A tryptophan, set in a loop and ringed by strands and acidic residues, gives this site its character, and most of the design problem is deciding what to rest against it. The target is a chaperonin from Algoriphagus, possibly only one domain of it, and the binder is a 76-residue minibinder. Every structure and every change in binding described here is computed; nobody has measured any of it.

Target sequence: MITQIEMLAHFLPLLETSGKRYKKKSMVRAKKAQAGLVVVTKTSDGDETKNTAETGDWLVENQTSTNELYLVKAETFKKKYSLVQSLEQGWGCYQPKGEISGLIVGKDHLEAFGATSVMEFQAPWKDTMIVKPGDMLVVPPEKDEIYRIAIKEFGETYVEI
Starting binder sequence: GVKVKIVLNSPNYRVTIVLKDNIVSLLLREKHPPGEGSLEEIYKLMEKASKIAKKIAKEYEKETGKKVKIIAERLN

In silico complex, binder last:
């Protein structure tokens, strides 16, 4: 089983020379929430949650097909979002912060581990993960974990910087 | 087709456990809203999911005689 340490030792140099940086592609609309506002969030899996805004909370609207509304604590909002453009009535357009480095895996990368078409490695949380040619291997800015996202799911979520 | 589907939740993550084609898949997704998620939260959630997946795999192998793999995927 290829470990996280082995994966990082091999792929971090490759990410530095041949990798690319990515960010989540969707922006959000957001404003400071008025305390007492009740927000109902329906998740993509059909679950529903109900939260009441507290002082300092931010109301965030995803720019998805359902435009979900949710509440984010002020400290978290400042850490995870950057203002792109002010809008009317206290709204702003915000970009989620957070960049990842990614590398599309080629057959040559797998051959370096003695693999030909499918390679198994240990996920950050210890389960077995697989990677194939064409998949995206990603590391966060901390460079302390590496994981695989299928290219279709990656393309739905991320855009190159 | 899909023979088993089990969903586990944590505050910031969801994992779906699916048995299909002799593979038990652990499909990890970060929820909306993007909260205060961490690797530690993922570890705890996936540890619970892995125990369930092992039970599913063991029972399926006993019933069918077929070898089952457990594979994790990150969806976002």
């Amino acid at each position: 089983m290829i470990t996280q340490i082995e994966m990082l030792a091999h792929f971090l140099p490759l990410l530095e020379t041949s990798g690319k940086r990515y960010k989540k592609k969707s922006m959000v609309r957001a404003k400071k929430a008025q305390a007492g506002l009740v927000v109902v969030t329906k998740t993509s899996d059909g679950d529903e949650t109900k939260n009441t805004a507290e002082t300092g909370d931010w109301l965030v609207e995803n720019q998805t097909s359902t435009n979900e509304l949710y509440l984010v604590k002020a400290e978290t909002f400042k850490k995870k979002y950057s203002l792109v453009q002010s809008l009317e009535q206290g709204w702003g357009c915000y970009q989620p912060k957070g960049e990842i480095s990614g590398l599309i895996v080629g057959k040559d990368h797998l051959e370096a581990f003695g693999a030909t078409s499918v390679m198994e490695f240990q996920a950050p949380w210890k389960d077995t993960m697989i990677v194939k040619p064409g998949d995206m291997l990603v590391v966060p800015p901390e460079k302390d974990e590496i994981y695989r996202i299928a290219i279709k799911e990656f393309g739905e979520t991320y855009v190159e910087i | 087709g899909v023979k088993v589907k089990i969903v586990l939740n944590s505050p910031n993550y969801r994992v779906t456990i699916v048995l299909k084609d002799n593979i038990v898949s652990l499909l990890l997704r970060e929820k909306h809203p993007p909260g205060e998620g961490s690797l530690e939260e993922i570890y705890k959630l996936m540890e619970k999911a892995s125990k369930i997946a092992k039970k599913i795999a063991k029972e399926y192998e006993k019933e069918t005689g077929k070898k089952v793999k457990i594979i994790a995927e990150r969806l976002n």

That tryptophan is the target's W125. In the starting model, the binder meets it with L28 on strand 3, with I42, Y43 and M46 along helix 1, and with A72 and R74 on strand 4. Around this greasy center sits a ring of charge pairs: binder E30 with target K24, K69 with E120, E73 with R148, and R14 with D45 and D47. The binder's loop from H32 to E36 reaches a separate patch around the target's N62, Y70, T76, K80 and Y81. Strand 4 also runs along the target's own strand, with a backbone-to-backbone hydrogen bond between A72 and T128. Each round below tries one swap or several on the incumbent, the best design so far.

Round one combines R14I, L39F and K69N. Engineered into the incumbent, the trio is predicted to loosen binding badly, so the starting design stays. Before the change, R14 pairs with D45 and D47, L39 rests on P124 at the start of helix 1, and K69 pairs with E120. The model finds no placement of the variant it can trust, so there are no new contacts to read. Two of the swaps remove positive charge facing target acids, which is a plausible cost, but the three cannot be separated.

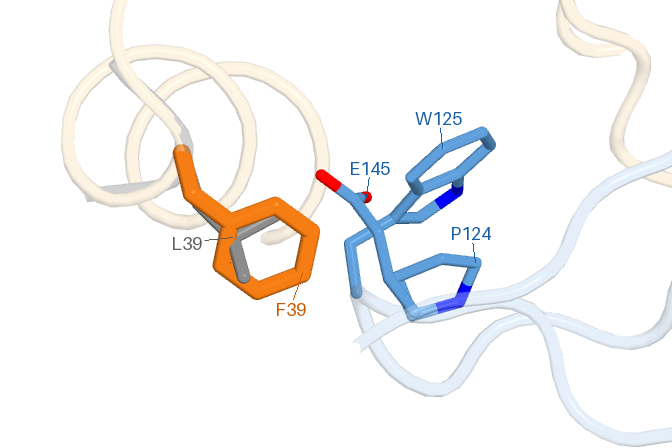
L39F near the target's P124, W125 and E145, laid onto the earlier design's pose, with the old side chain in gray, the new one in orange and the target in blue. Only one of the repeated predictions is pictured each time, with dashes for its possible hydrogen bonds; a bond that most other predictions lack is treated as absent in the text.

Round two brings E30D, M46F and L75F. If this set is tested, it should come out far behind the incumbent, which is kept. E30 pairs with K24, M46 lies against W125 from helix 1, and L75 only grazes I149 and E153 near the end of the chain. Again the model offers no reliable pose. Swapping a flexible methionine for a rigid ring beside W125 may be part of the trouble, though the other two swaps could share the blame.

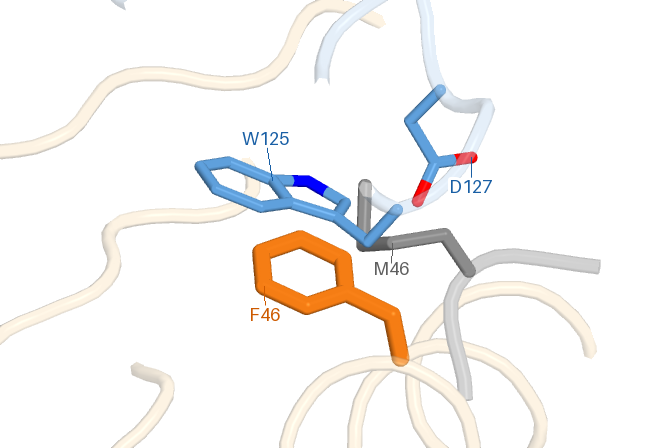
M46F beside the target's W125 and D127.

Round three is L26P, on its own. My guess is that L26P leaves binding about where it was, and the incumbent is unchanged. L26 sits on strand 3 and has only a marginal touch on D127; the proline has no lasting contact with the target at all. Binder P33 also lets go of Y70. Little seems to be at stake at position 26, which probably explains the flat result.

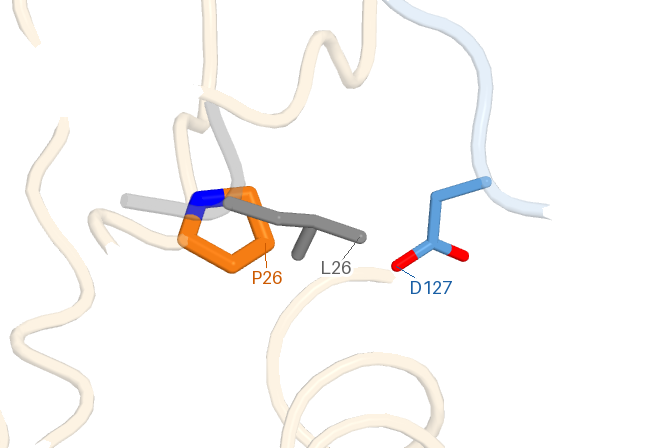
L26P near the target's D127.

Round four is A72T, in the middle of strand 4. A72T is likely an improvement, by the model's reckoning, and it becomes the new incumbent. The alanine already lies against W125 and D127 and shares the backbone bond with T128. The threonine keeps all of that, adds a hydrogen bond to W125 and reaches M129. The likely reason is that threonine is slightly larger than alanine and carries a hydroxyl, so it offers both more surface and a polar group.

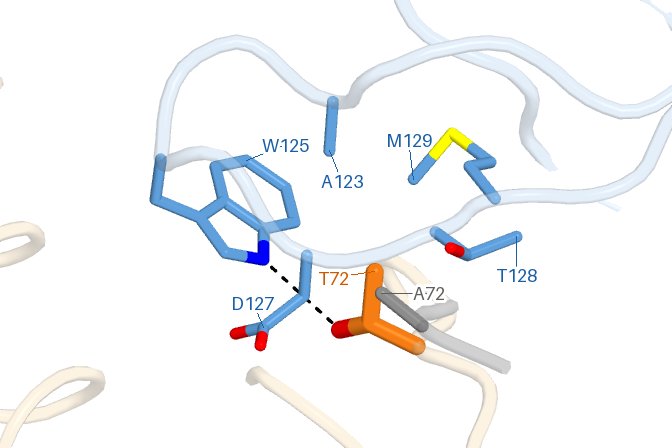
A72T among the target's A123, W125, D127, T128 and M129.

Round five is I71H, next door on the same strand. Computationally, the binder carrying I71H bound far less favorably than the incumbent, so the isoleucine stays. I71 lies against I130. The histidine still covers I130, adds T128 and gains a hydrogen bond to E120, while E36 picks up V72. On contacts alone this looks like a gain, so the list does not explain the drop. One inference is that a polar ring is a poor exchange for a greasy side chain beside I130.

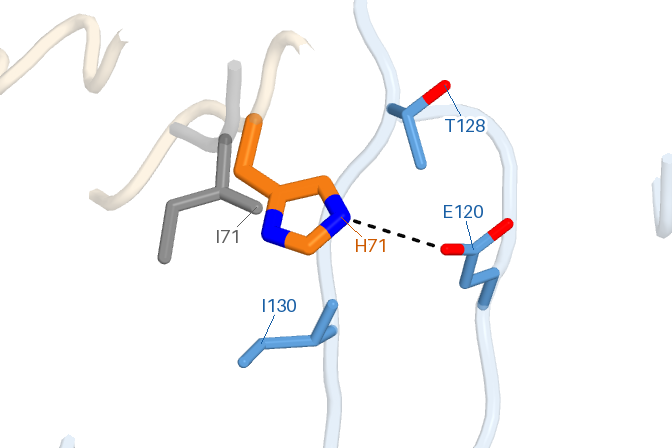
I71H near the target's E120, T128 and I130.

Round six combines I71L, R74M and N76A, all toward the end of the chain. The model suggests that the set leaves affinity for the target lower than before, and the incumbent holds. L71 covers T128 and I130. M74 keeps the arginine's contacts with W125 and Y147 and adds a backbone-to-backbone bond with A150. A76 gives up the backbone hydrogen bond that N76 makes to Y158 and leans on E153 instead. R29 gains a salt bridge with D45. The contacts are mixed and do not settle which swap costs the most.

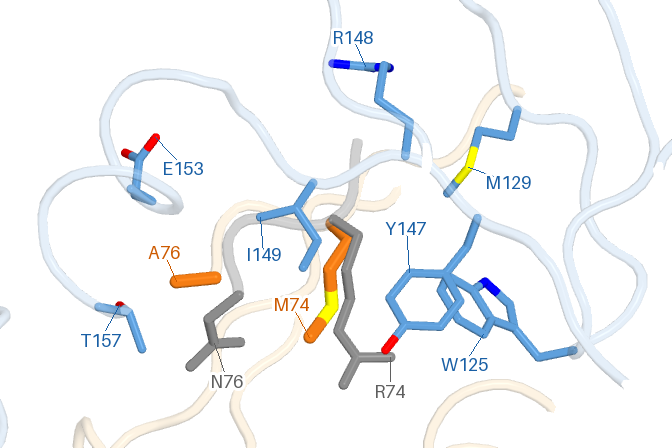
R74M and N76A near the target's W125, Y147, I149, E153 and T157.

Round seven is P34V, in the loop ahead of helix 1. Engineered into the incumbent, P34V is predicted to tighten binding, and it is carried forward. P34 touches only K80. V34 covers K80, Y81 and P96, and its backbone hydrogen bonds to Y81; neighboring P33 gains a backbone bond to K24. Valine stays greasy without proline's limits on backbone hydrogen bonding, which probably suits this spot.

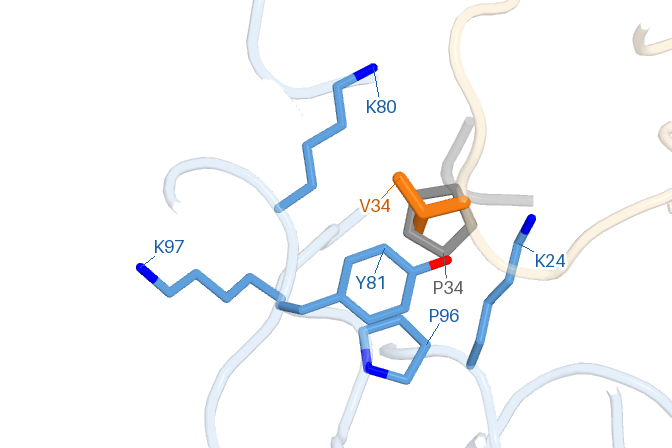
P34V near the target's K24, K80, Y81 and P96.

Round eight is H32E, two residues earlier in that loop. If H32E is tested, it should come out behind the incumbent, which therefore stays. H32 rests on Y70. E32 turns to K24, forming a salt bridge, and its backbone bonds to N62. P33 picks up V60 and Y70 but loses its backbone bond to K24, and the salt bridges from R14 to D45 and from R29 to E153 disappear. Because E30 already pairs with K24, a second acid there may add little.

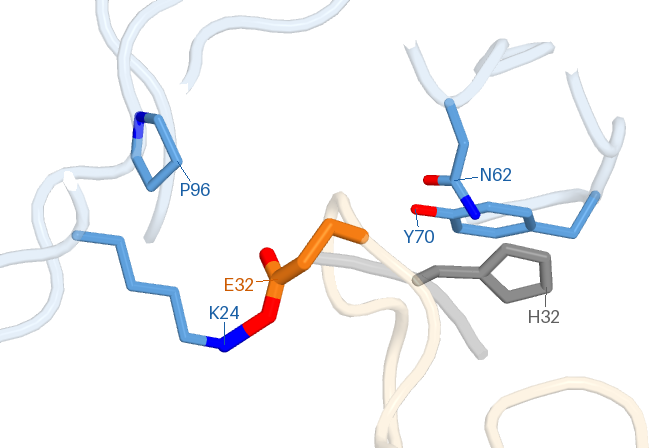
H32E near the target's K24, N62 and Y70.

Round nine is G35L, also in the loop. My guess is that G35L weakens binding, and the incumbent is kept. The glycine's backbone hydrogen bonds to K80. The leucine loses that bond and covers Y70 instead, while V34 adds a contact with V28. Greasy leucine against an aromatic ring is reasonable chemistry, but on this background it does not seem to repay the lost bond.

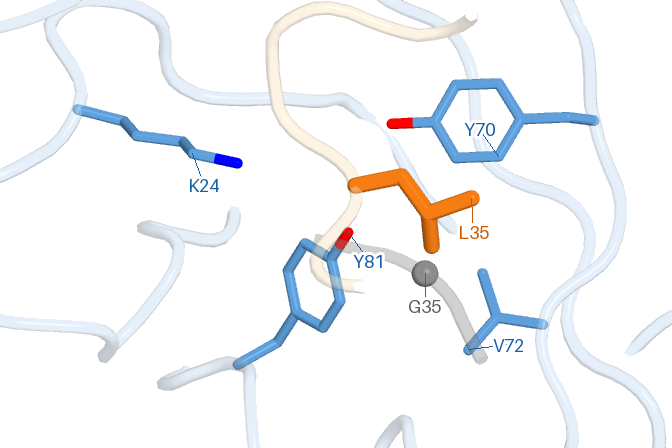
G35L near the target's K24, Y70, V72 and Y81.

Round ten combines L39I, S50P and L75A. The set is likely a setback, according to the model, and the incumbent stands. L39 has only light contact with P124 and E145, and I39 sits more firmly on P124. S50, further along helix 1, hydrogen bonds to D127; P50 merely grazes it. A75 touches what L75 touched. P33 gains Y70, and G35 loses its backbone bond to K80. Proline has no hydroxyl to replace serine's and tends to strain a helix, so S50P is a natural suspect, though not an isolated one.

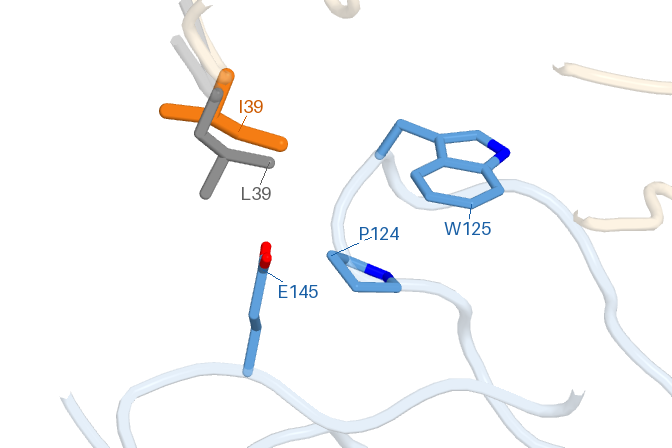
L39I near the target's P124, W125 and E145.

Round eleven is I23Q, on strand 3. Computationally, the binder carrying I23Q bound comparably to the incumbent, which remains in place. Neither side chain has a lasting contact with the target. Elsewhere, I71 gains T128 and R29 loses its salt bridge with E153. With position 23 away from the interface, the swap probably has little to act on.

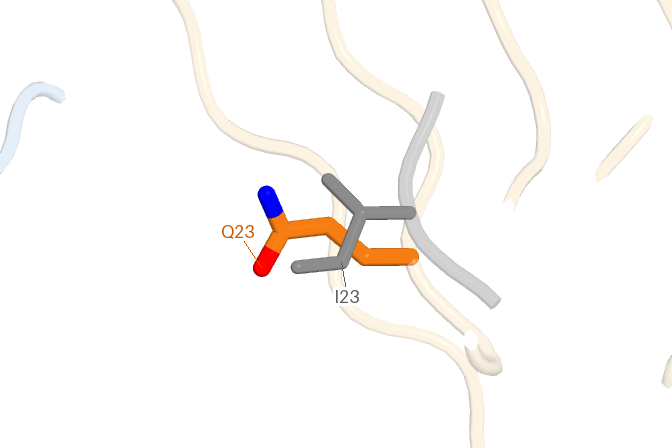
I23Q, with no target residue close enough to be drawn.

Round twelve combines H32M, M46Y and T72L. The model suggests that the set leaves affinity for the target far lower than before, and the incumbent stays. H32 rests on Y70, M46 on W125, and T72 on W125, D127 and M129, with hydrogen bonds to W125 and, through the backbone, to T128. No dependable pose emerges for the variant. Two of the swaps change what faces W125 at once, and leucine cannot replace threonine's side-chain hydrogen bond; either could matter, but the round cannot say which.

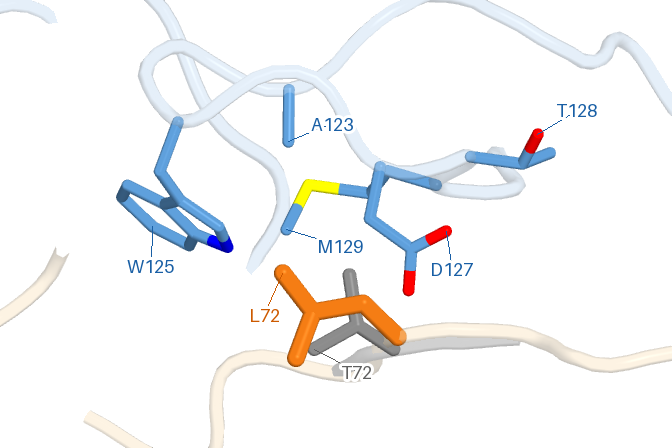
T72L among the target's A123, W125, D127, T128 and M129.

Round thirteen is M46L, alone. Engineered into the incumbent, M46L is predicted to loosen binding severely, so the methionine stays. Both side chains lie against W125, and L39 even gains P124 and W125. The losses are elsewhere: R29 from E153, V34 from P96, and G35's backbone bond to K80. The contacts do not fully account for so large a drop. Methionine is longer and more flexible than leucine, and that may be what the tryptophan's broad surface rewards.

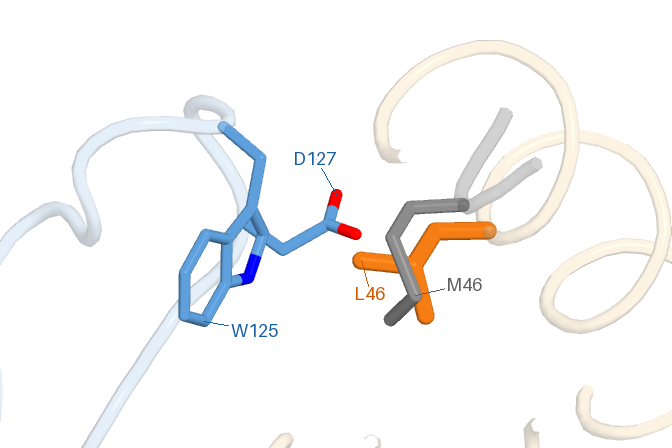
M46L beside the target's W125 and D127.

Round fourteen combines V7T, L39R and N76H. If the set is tested, it should come out about level with the incumbent, which is retained. V7 has no lasting contact, and T7 only brushes D45. R39 forms salt bridges with E142, D144 and E145, where L39 had only light contact. H76 loses N76's backbone bond to Y158, and R29 loses E153. Positive charge suits this acidic corner, but its benefit may be offset by the losses elsewhere.

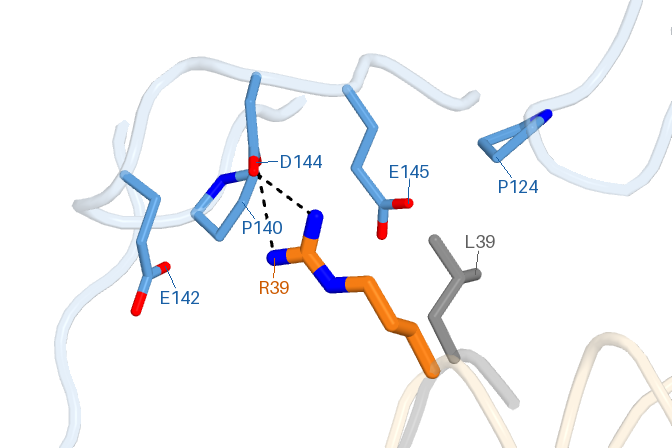
L39R near the target's P124, E142, D144 and E145.

Round fifteen combines H32E, G35L and E36G, all in the loop. My guess is that the trio strengthens binding, and it becomes the new incumbent. E32 now only skims S26, N62 and Y70, without the K24 salt bridge it forms alone. L35 covers Y70, giving up the backbone bond to K80. G36 loses E36's hydrogen bond to the backbone of K73 and its contact with T76. P33 gains Y70 and R74 gains I149, while R14 loses D45 and P33 loses its backbone bond to K24. H32E and G35L each look worse alone, so the gain belongs to the combination. Glycine's flexibility may help the loop settle on Y70, but E36G is never tried by itself.

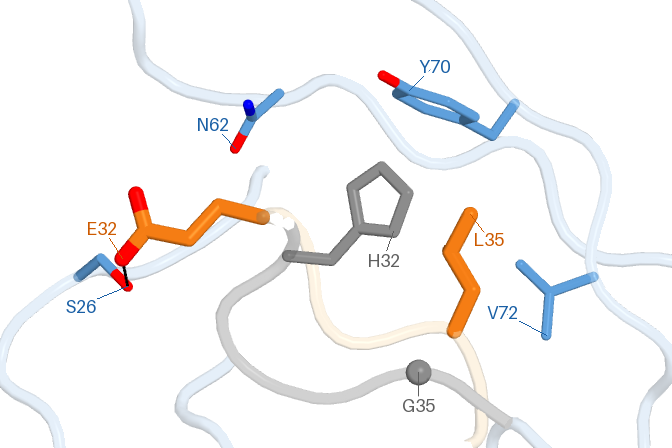
H32E and G35L near the target's S26, N62, Y70 and V72.

Round sixteen combines L26V, V34T and L75D. The set is likely a serious setback, on the model's evidence, and the incumbent stays. L26 now rests on D127, and V26 loses that contact. T34 keeps K80 but loses Y81, P96 and the backbone bond to Y81. D75 places a negative charge near E153, E73 loses its salt bridge with R148, and R74 loses I149. Repulsion between D75 and E153 is one plausible cost among several that this round cannot separate.

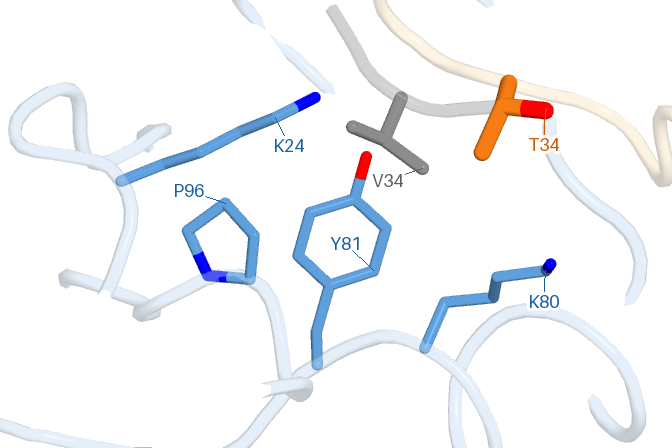
V34T near the target's K24, K80, Y81 and P96.

Round seventeen combines G37D, Y43V and L75N. Computationally, the binder carrying these swaps bound far less favorably than the incumbent, which is kept. Y43 covers P124 and W125 and hydrogen bonds to E145; V43 keeps only W125. Positions 37 and 75 have the same faint contacts as before. The whole pose shifts: L35 moves from Y70 to K24, L39 from E145 to P124, and V34 loses its backbone bond to Y81. Valine has neither tyrosine's ring nor its hydroxyl, a likely part of the loss.

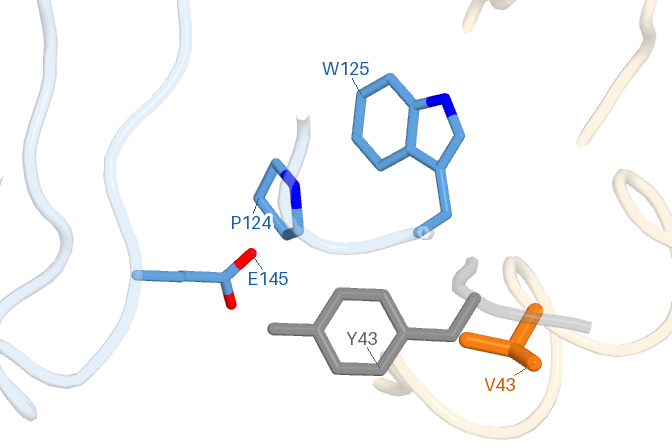
Y43V near the target's P124, W125 and E145.

Round eighteen combines E30Y, L39D and T72V. The model suggests that the set leaves affinity for the target much lower than before, so the incumbent is unchanged. Y30 replaces the salt bridge to K24 with a hydrogen bond and surface contact. D39 pairs with K80 but puts its charge close to E145. V72 keeps the threonine's packing and backbone bond but loses the hydrogen bond to W125. The pose shifts too: N12 reaches Y70, P33 leaves it, and V34 loses K80 and its backbone bond to Y81. An acid beside E145 is a reasonable suspect, but not a proven one.

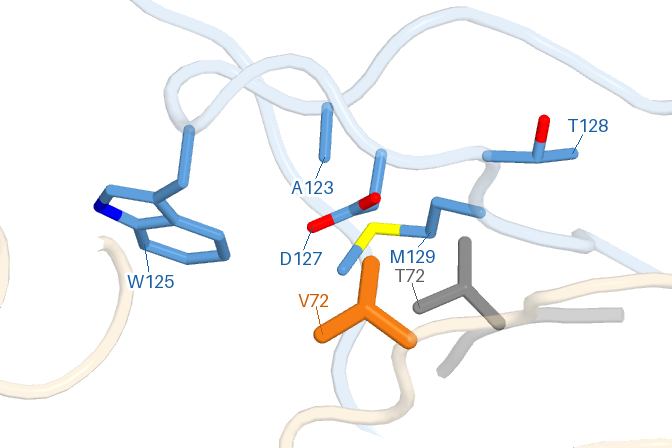
T72V among the target's A123, W125, D127, T128 and M129.

The best design overall is the one from round fifteen. It carries A72T, P34V, H32E, G35L and E36G, and is predicted to bind far better than the starting design.

Final binder sequence: GVKVKIVLNSPNYRVTIVLKDNIVSLLLREKEPVLGGSLEEIYKLMEKASKIAKKIAKEYEKETGKKVKIITERLN

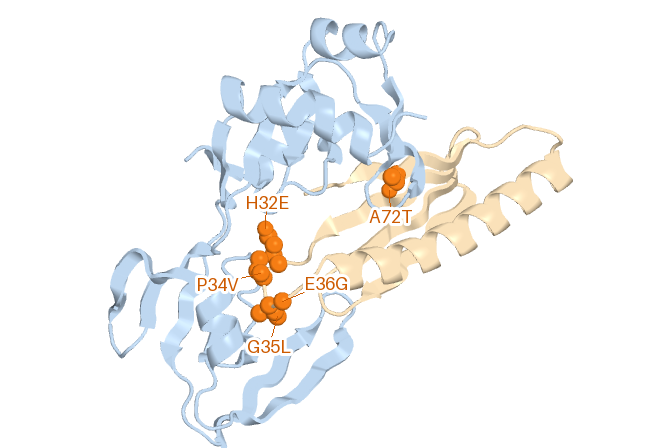
The whole final complex, with the target in pale blue, the binder in pale orange, and the side chains that differ from the start, at positions 32, 34, 35, 36 and 72, as orange spheres.

What the predictions favor, above all, is careful treatment of W125. Position 46 wants methionine: leucine alone costs a great deal, and phenylalanine and tyrosine appear only in sets that fail. Position 72 wants a small side chain that can both pack and hydrogen bond. Threonine beats alanine directly, while leucine and valine, which lack the hydroxyl, appear only in losing sets. Tyrosine at 43 covers P124 and W125 and bonds to E145, and the one set that removes it does badly.

Beside I130, position 71 favors a greasy isoleucine; histidine is clearly worse alone, and leucine is unproven. In the loop, valine at 34 earns its place against K80, Y81 and P96. The swaps at 32, 35 and 36 are best treated as a unit, because two of them look harmful alone.

Charge should follow the target's. The final model keeps E30 with K24, K69 with E120, and E73 with R148, though no round tests any of these pairs in isolation. Near E142, D144 and E145, arginine at 39 at least does no net harm in its set, whereas aspartate there belongs to a poor one. An acid at 75, near E153, is also best avoided. Position 23 tolerates change, and 26 accepts proline, at least in the starting design, so neither looks like a place to find much affinity.